The target is a bacterial PadR family transcriptional regulator.

Target sequence: MLNKELVAASSTPLILSILAEGESYGYEIIQRISELSEEEISWSEGMLYPVLHRLEKEELVTSEWRLMDSGRKRKYYRLNKKGVSALQEEKHQWGIVNNTLNRLWKGSYA

Starting binder: SKMEKIREYAKMIEELLNEYAKKNPKFKKALELFRKLKKDKPNAEKIAKQILKLVAEIEEEAKAKGVAKLFDFGELFWLLYEFFDLFIQ

A model of the two together, with the target as the first chain:
Amino acid sequence: MLNKELVAASSTPLILSILAEGESYGYEIIQRISELSEEEISWSEGMLYPVLHRLEKEELVTSEWRLMDSGRKRKYYRLNKKGVSALQEEKHQWGIVNNTLNRLWKGSYA
Amino acid sequence: SKMEKIREYAKMIEELLNEYAKKNPKFKKALELFRKLKKDKPNAEKIAKQILKLVAEIEEEAKAKGVAKLFDFGELFWLLYEFFDLFIQ
Repeated sequence: MLNKELVAASSTPLILSILAEGESYGYEIIQRISELSEEEISWSEGMLYPVLHRLEKEELVTSEWRLMDSGRKRKYYRLNKKGVSALQEEKHQWGIVNNTLNRLWKGSYA
Repeated sequence: SKMEKIREYAKMIEELLNEYAKKNPKFKKALELFRKLKKDKPNAEKIAKQILKLVAEIEEEAKAKGVAKLFDFGELFWLLYEFFDLFIQ
């Protein structure tokens, strides 16, 4: 289970990465993250919606209403072109951290 | 119209909070804050943050107790954000 700071730092790249796979809605995003993390990351709607709201205000994602087969309405989010660029920058930044830590951890056993 | 959407969402939010308060009294405070927000537009942004924080805390508690399914938190957060975007500008 991730601590709060790590959850907050990782939420943007995780959400943008899921939306890069295709458009989605809140509950579906939560389920996808839980599945990918083998239930180590368990988000709430209250954690997710502030991030989605911010990403839309920053114009990294857009949203639209859709009527589901069940008759329920869902607000779908999709990654736009600016969001794709933001995702590439997130990948770069997280790559720097990952590579640095791996070098330090591998050095412990050489 | 924008004003019609504001009224529609406000009605939906009040009905939802009032129903949820029957199952968890903590929603009574959220309802009180929502009614105050509608009457105190200069402070609406501050009150909105209080509502969102309170509802998020209720959700976390409900998940810990295994009773989160009694409430549609996704619908509630969605309505709150849509309403606040329109009402607060």

Every structure and every gain or loss of binding described here is a computational prediction, and none has been checked by experiment.

## Mutant 1: E59F

The starting binder is the first parent sequence, the design to beat. Its E59, in helix 3, lies against the target's S44 and E45 and hydrogen-bonds to the backbone of E45 and G46. With E59F, is binding tightened or loosened?

Loosened, by the look of the prediction, and the mutant cannot be placed reliably on the target. A bulky ring with no polar group probably suits this patch of exposed backbone poorly.

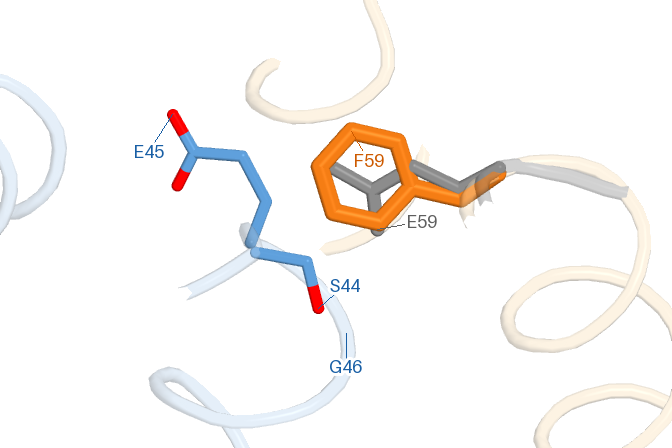
E59F on the earlier design's pose near the target's S44, E45 and G46, with the old side chain gray, the new one orange and target residues blue. Each close-up shows one of several predicted models, with close polar atoms joined by dashes; the text goes by what most predictions agree on, which may be fewer bonds.

## Mutant 2: D85N

The binder's D85, in helix 4, hydrogen-bonds to the target's H53. How does D85N stack up against the parent sequence on binding?

Behind it, as computed, with no dependable binding arrangement. Asparagine is similar in size and can still hydrogen-bond, which suggests that the negative charge matters here.

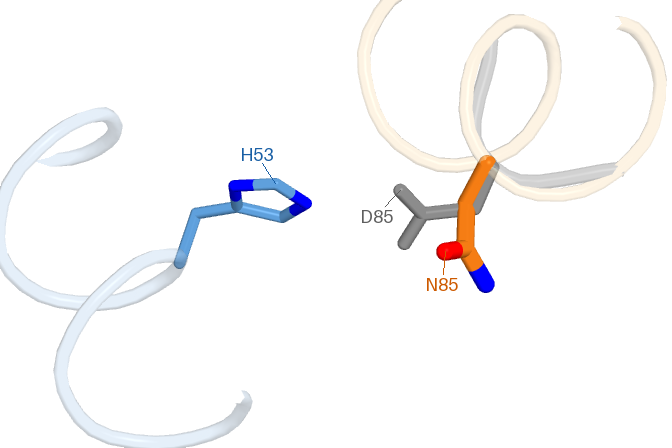
D85N on the earlier design's pose, beside the target's H53.

## Mutant 3: A56Q and E59K

In binder helix 3, A56 grazes the target's G46, while E59 engages S44, E45 and G46. Are A56Q and E59K together predicted to strengthen or weaken binding?

Neither; predicted binding stays about the same, and the parent sequence is kept. The binder shifts, with K59 forming a salt bridge to the target's E45 and Q56 finding no lasting partner. Binder Y9 and M12 now engage the target's W65 and K73, respectively, while binder E60, D72 and F73 let go of S44, R72 and E45. The gains and losses may simply cancel.

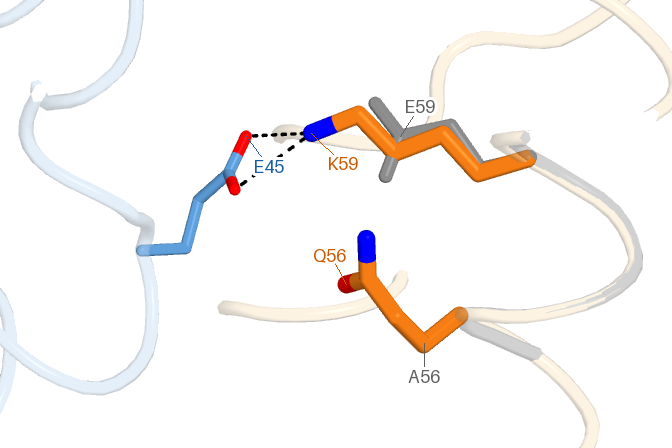
E59K and A56Q with the target's E45, the old binder laid onto the new pose.

## Mutant 4: K63M

The binder's K63, in helix 3, hydrogen-bonds to the backbone of the target's W43. Does K63M tighten or loosen binding?

It tightens predicted binding greatly, and this mutant becomes the parent sequence. M63 rests against the target's S44, and binder D85 now also packs against H53. An uncharged chain may fit this target loop better because lysine pays to shed water from its charge, a cost the hydrogen bond might not repay.

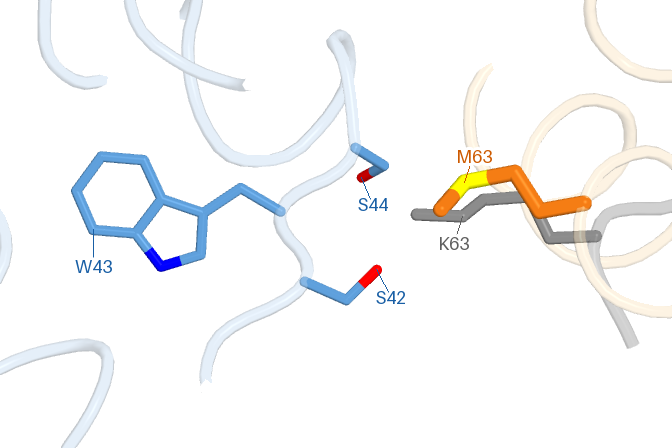
K63M beside the target's S42, W43 and S44.

## Mutant 5: Y9F and D85W

Y9, in binder helix 1, only brushes the target's W65. Binder D85 hydrogen-bonds to and packs against the target's H53, and forms a salt bridge with K57. How does a mutant with Y9F and D85W compare with the parent sequence?

It falls far behind in predicted binding, and its position on the target is uncertain. Losing the carboxylate at 85 is the likelier cause, given D85N, but this pair cannot separate the two substitutions.

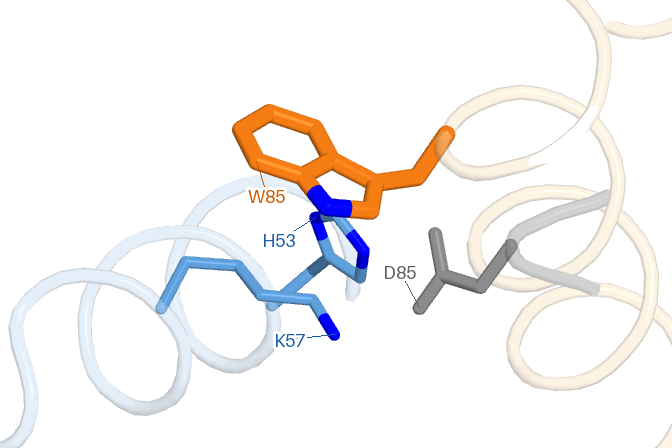
D85W near the target's H53 and K57.

## Mutant 6: M12E

M12, in binder helix 1, makes no consistent contact with the target. Is M12E predicted to strengthen or weaken binding?

Neither; predicted binding hardly moves, and the substitution is not kept. E12 also lacks a steady partner, so its charge apparently has nothing to work on in this complex.

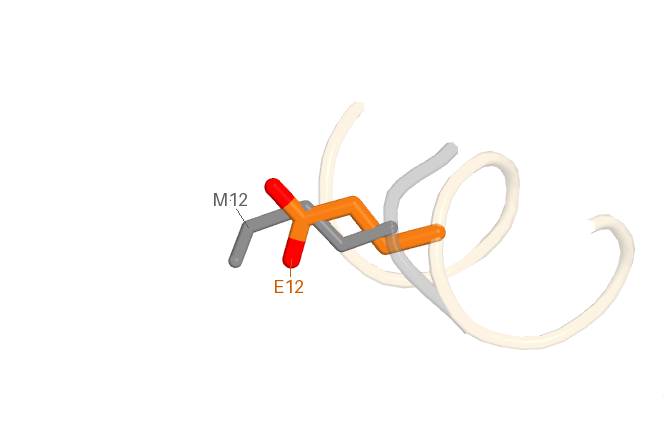
M12E, with no target residue close enough to draw.

## Mutant 7: M63K and V67R

The binder's M63 sits against the target's S44, while V67, in a binder loop, has no regular target contact. With M63K and V67R, is binding tightened or loosened?

Loosened sharply, according to the prediction. K63 recovers its hydrogen bond to the backbone of the target's W43, and R67 finds no stable contact. Undoing K63M could explain the drop, although V67R may contribute.

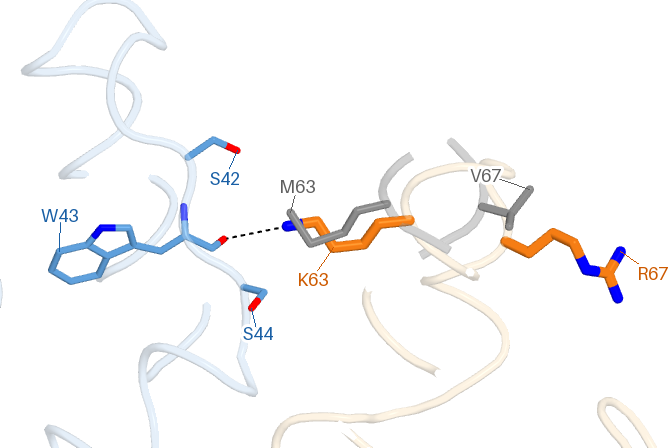
M63K and V67R, with the target's S42, W43 and S44.

## Mutant 8: E59Y

The binder's E59 still lies along the target's S44 and E45 and bonds to the backbone of E45 and G46. Where does E59Y stand against the parent sequence?

Far behind on computed binding, with no trustworthy placement. Tyrosine offers a hydroxyl that phenylalanine lacks, yet it too loses. A rigid ring probably cannot present a polar group where the flexible glutamate does.

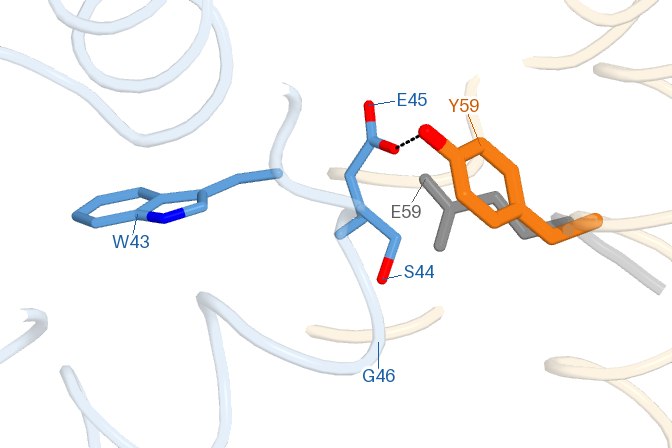
E59Y near the target's W43, S44, E45 and G46.

## Mutant 9: N24D

N24 lies in a binder loop and has no persistent contact with the target. Is N24D expected to strengthen or weaken binding?

Neither; predicted binding is much the same, so N24 stays. D24 does not engage the target either, and the added charge is probably too remote to matter.

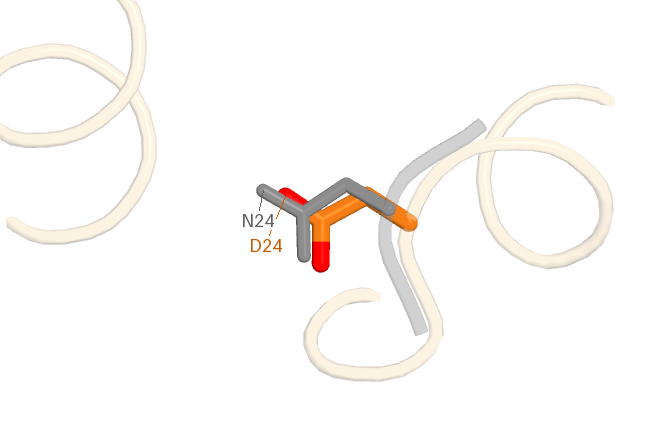
N24D, with no target residue near enough to show.

## Mutant 10: F73M

The binder's F73, in helix 4, leans on the target's E45. Does F73M tighten or loosen binding?

Seemingly neither, in the prediction, and F73 is retained. M73 leans on E45 as well, suggesting that this contact needs some nonpolar surface but not necessarily a ring.

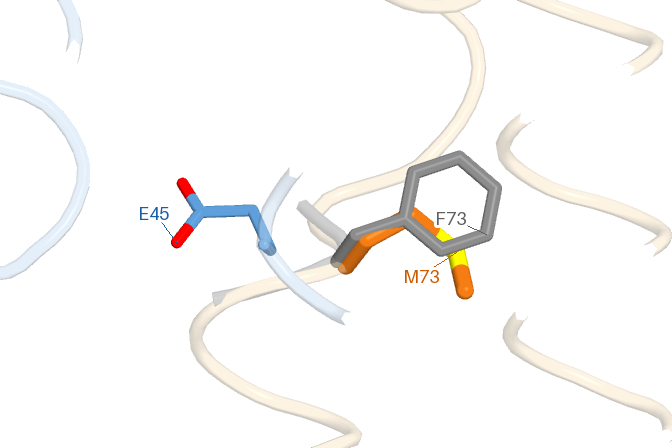
F73M beside the target's E45.

## Mutant 11: W78G

W78, in binder helix 4, packs against the target's Y49, W65, K73 and K75. How does W78G stack up against the parent sequence?

Far ahead in predicted binding, and it becomes the new parent sequence. G78 only skims the target's Y49, W65 and K75, but its neighbors gain contacts. The backbone of binder G74 hydrogen-bonds to Y49, binder L79 packs against W65, and binder E82 hydrogen-bonds to W65.

The tryptophan may have acted as a wedge, holding helix 4 away from the target. Glycine usually destabilizes a helix, but here the closer fit appears to outweigh that cost.

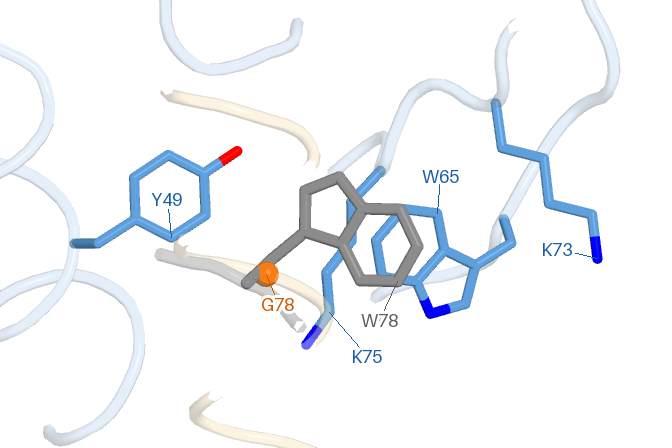
W78G with the target's Y49, W65, K73 and K75.

## Mutant 12: M63L

The binder's M63 continues to rest on the target's S44. Is M63L predicted to strengthen or weaken binding?

Neither; predicted binding holds about level, and M63 remains. L63 makes the same contact, which fits a preference for a medium-sized nonpolar side chain with no special need for sulfur.

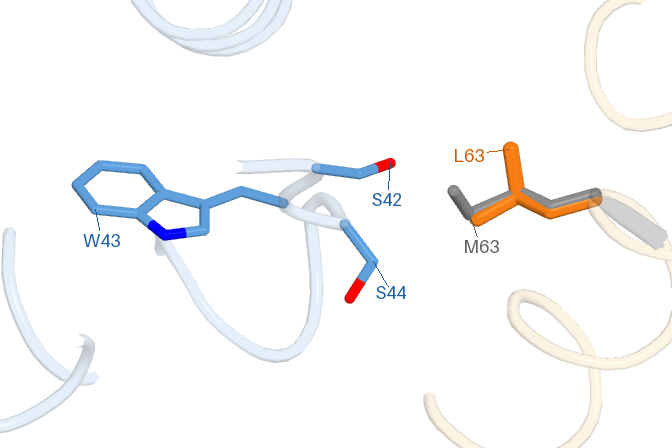
M63L beside the target's S42, W43 and S44.

## Mutant 13: M12E and E82D

In the current parent sequence, M12 packs against the target's K73. E82, in binder helix 4, packs against and hydrogen-bonds to the target's W65 and forms a salt bridge with K75. With M12E and E82D, is binding tightened or loosened?

Tightened, by the look of the prediction, and both substitutions pass into the parent sequence. E12 forms a salt bridge with the target's K73. D82 keeps the hydrogen bond and salt bridge but no longer packs against W65, and binder D72 loses a salt bridge to the target's R74.

M12E made little difference before W78G, but position 12 now has a lysine within reach. The shorter acid at 82 may also suit a closer-lying helix. Neither substitution is tested alone in this background, so the credit cannot be divided.

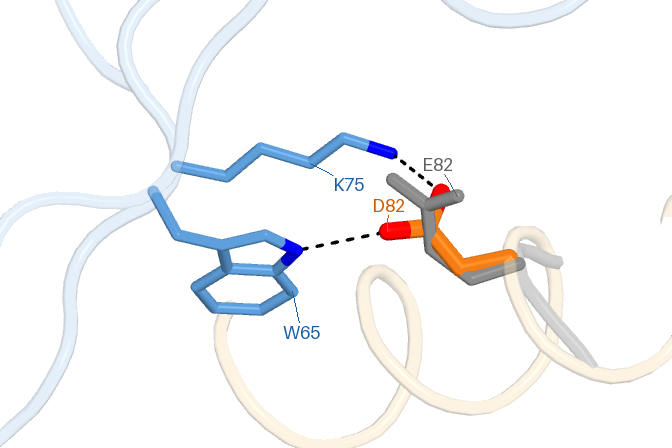
E82D with the target's W65 and K75.

## Mutant 14: Y9F

The binder's Y9 makes only glancing contact with the target's W65. How does Y9F alone compare with the parent sequence?

Roughly level in computed binding, so Y9 stays. F9 brushes W65 just as lightly, and binder Y81 picks up packing against the target's P50. The hydroxyl seems dispensable, which points further toward D85W as the problem in mutant 5, although the background has since changed.

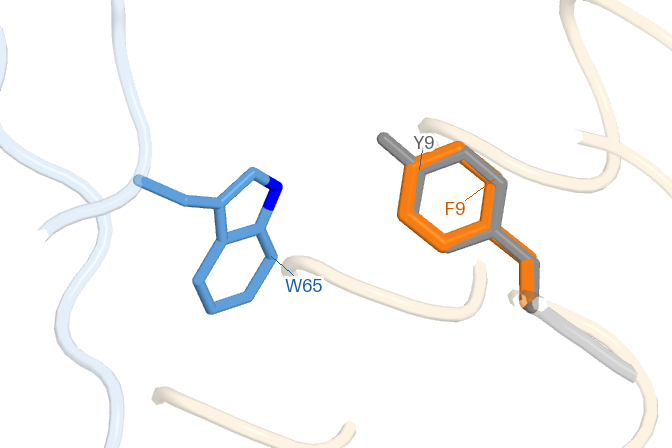
Y9F near the target's W65.

## Mutant 15: E59R and F77A

Binder E59 holds the target's S44 to G46 stretch, and F77, in binder helix 4, packs against the target's E45, G46 and Y49. Are E59R and F77A together predicted to strengthen or weaken binding?

They are predicted to weaken it greatly. R59 forms a salt bridge with the target's E45 in place of the backbone hydrogen bonds, and A77 reaches only E45. The binder shifts: its E60 and M63 leave the target's S44, and its F73 leaves E45. New contacts from binder Y9 to W65 and K75, and from binder D72 to R74, evidently do not compensate.

Since the mutant carrying E59K shifted without a net loss, removing the F77 ring is a plausible cause, but neither substitution is isolated.

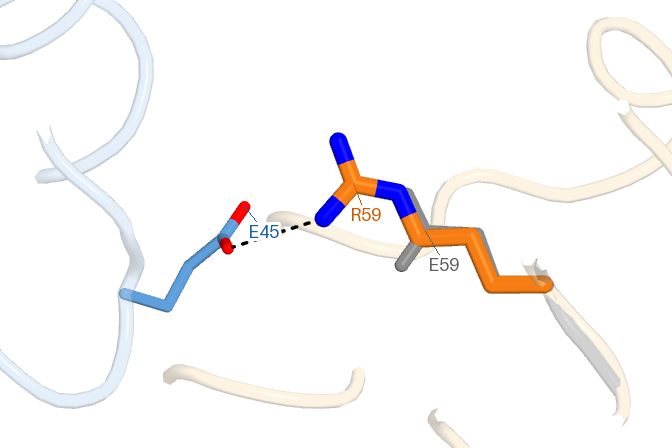
E59R with the target's E45, the old binder laid onto the new pose.

## Mutant 16: L79V

L79, in binder helix 4, lies against the target's W65. With L79V, is binding tightened or loosened?

Seemingly neither, as modelled, and L79 is kept. V79 still reaches W65, so a smaller aliphatic side chain appears sufficient.

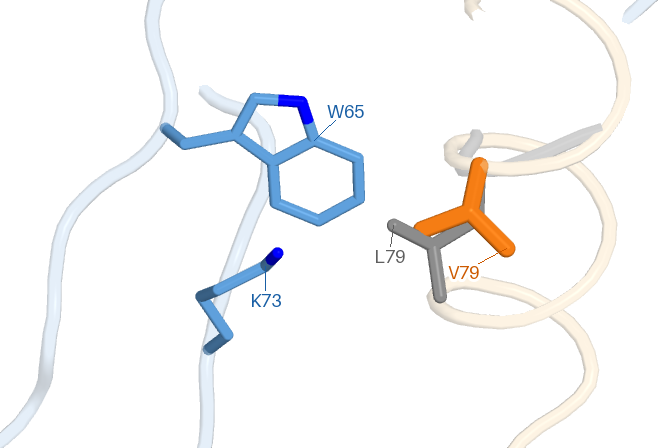
L79V with the target's W65 and K73.

## What the target wants from a binder

The best design is mutant 13, which carries M12E, K63M, W78G and E82D. It is predicted to bind far better than the starting binder, with a confidently modelled interface.

Final binder: SKMEKIREYAKEIEELLNEYAKKNPKFKKALELFRKLKKDKPNAEKIAKQILKLVAEIEEEAMAKGVAKLFDFGELFGLLYDFFDLFIQ

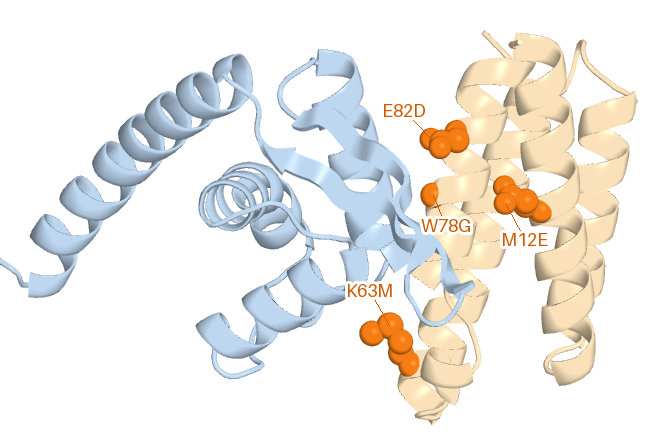
The whole final complex, with the target pale blue, the binder pale orange and the side chains that differ from the start as orange spheres.

Along binder helix 3, the predictions favor glutamate at 59 for bonding to the backbone of the target's E45 and G46. They favor methionine or leucine at 63 against the target's S44, which binder E60 also hydrogen-bonds.

Along helix 4, they favor room at 78, where glycine appears to let binder G74 reach the target's Y49 and binder L79 reach W65. Nonpolar side chains serve at 73 (phenylalanine or methionine) and 79 (leucine or valine). The rings of binder F77 and Y81 cover the target's surface around Y49, though neither is tested alone.

The favored design also meets the target's basic residues with acids: binder E12 with K73, D72 with R72, D82 with K75, and D85 with K57 and neighboring H53. The predictions argue against aromatic rings at 59, lysine at 63, tryptophan at 78 and loss of the charge at 85, while positive charge at 59 accompanies a shifted binder and no gain.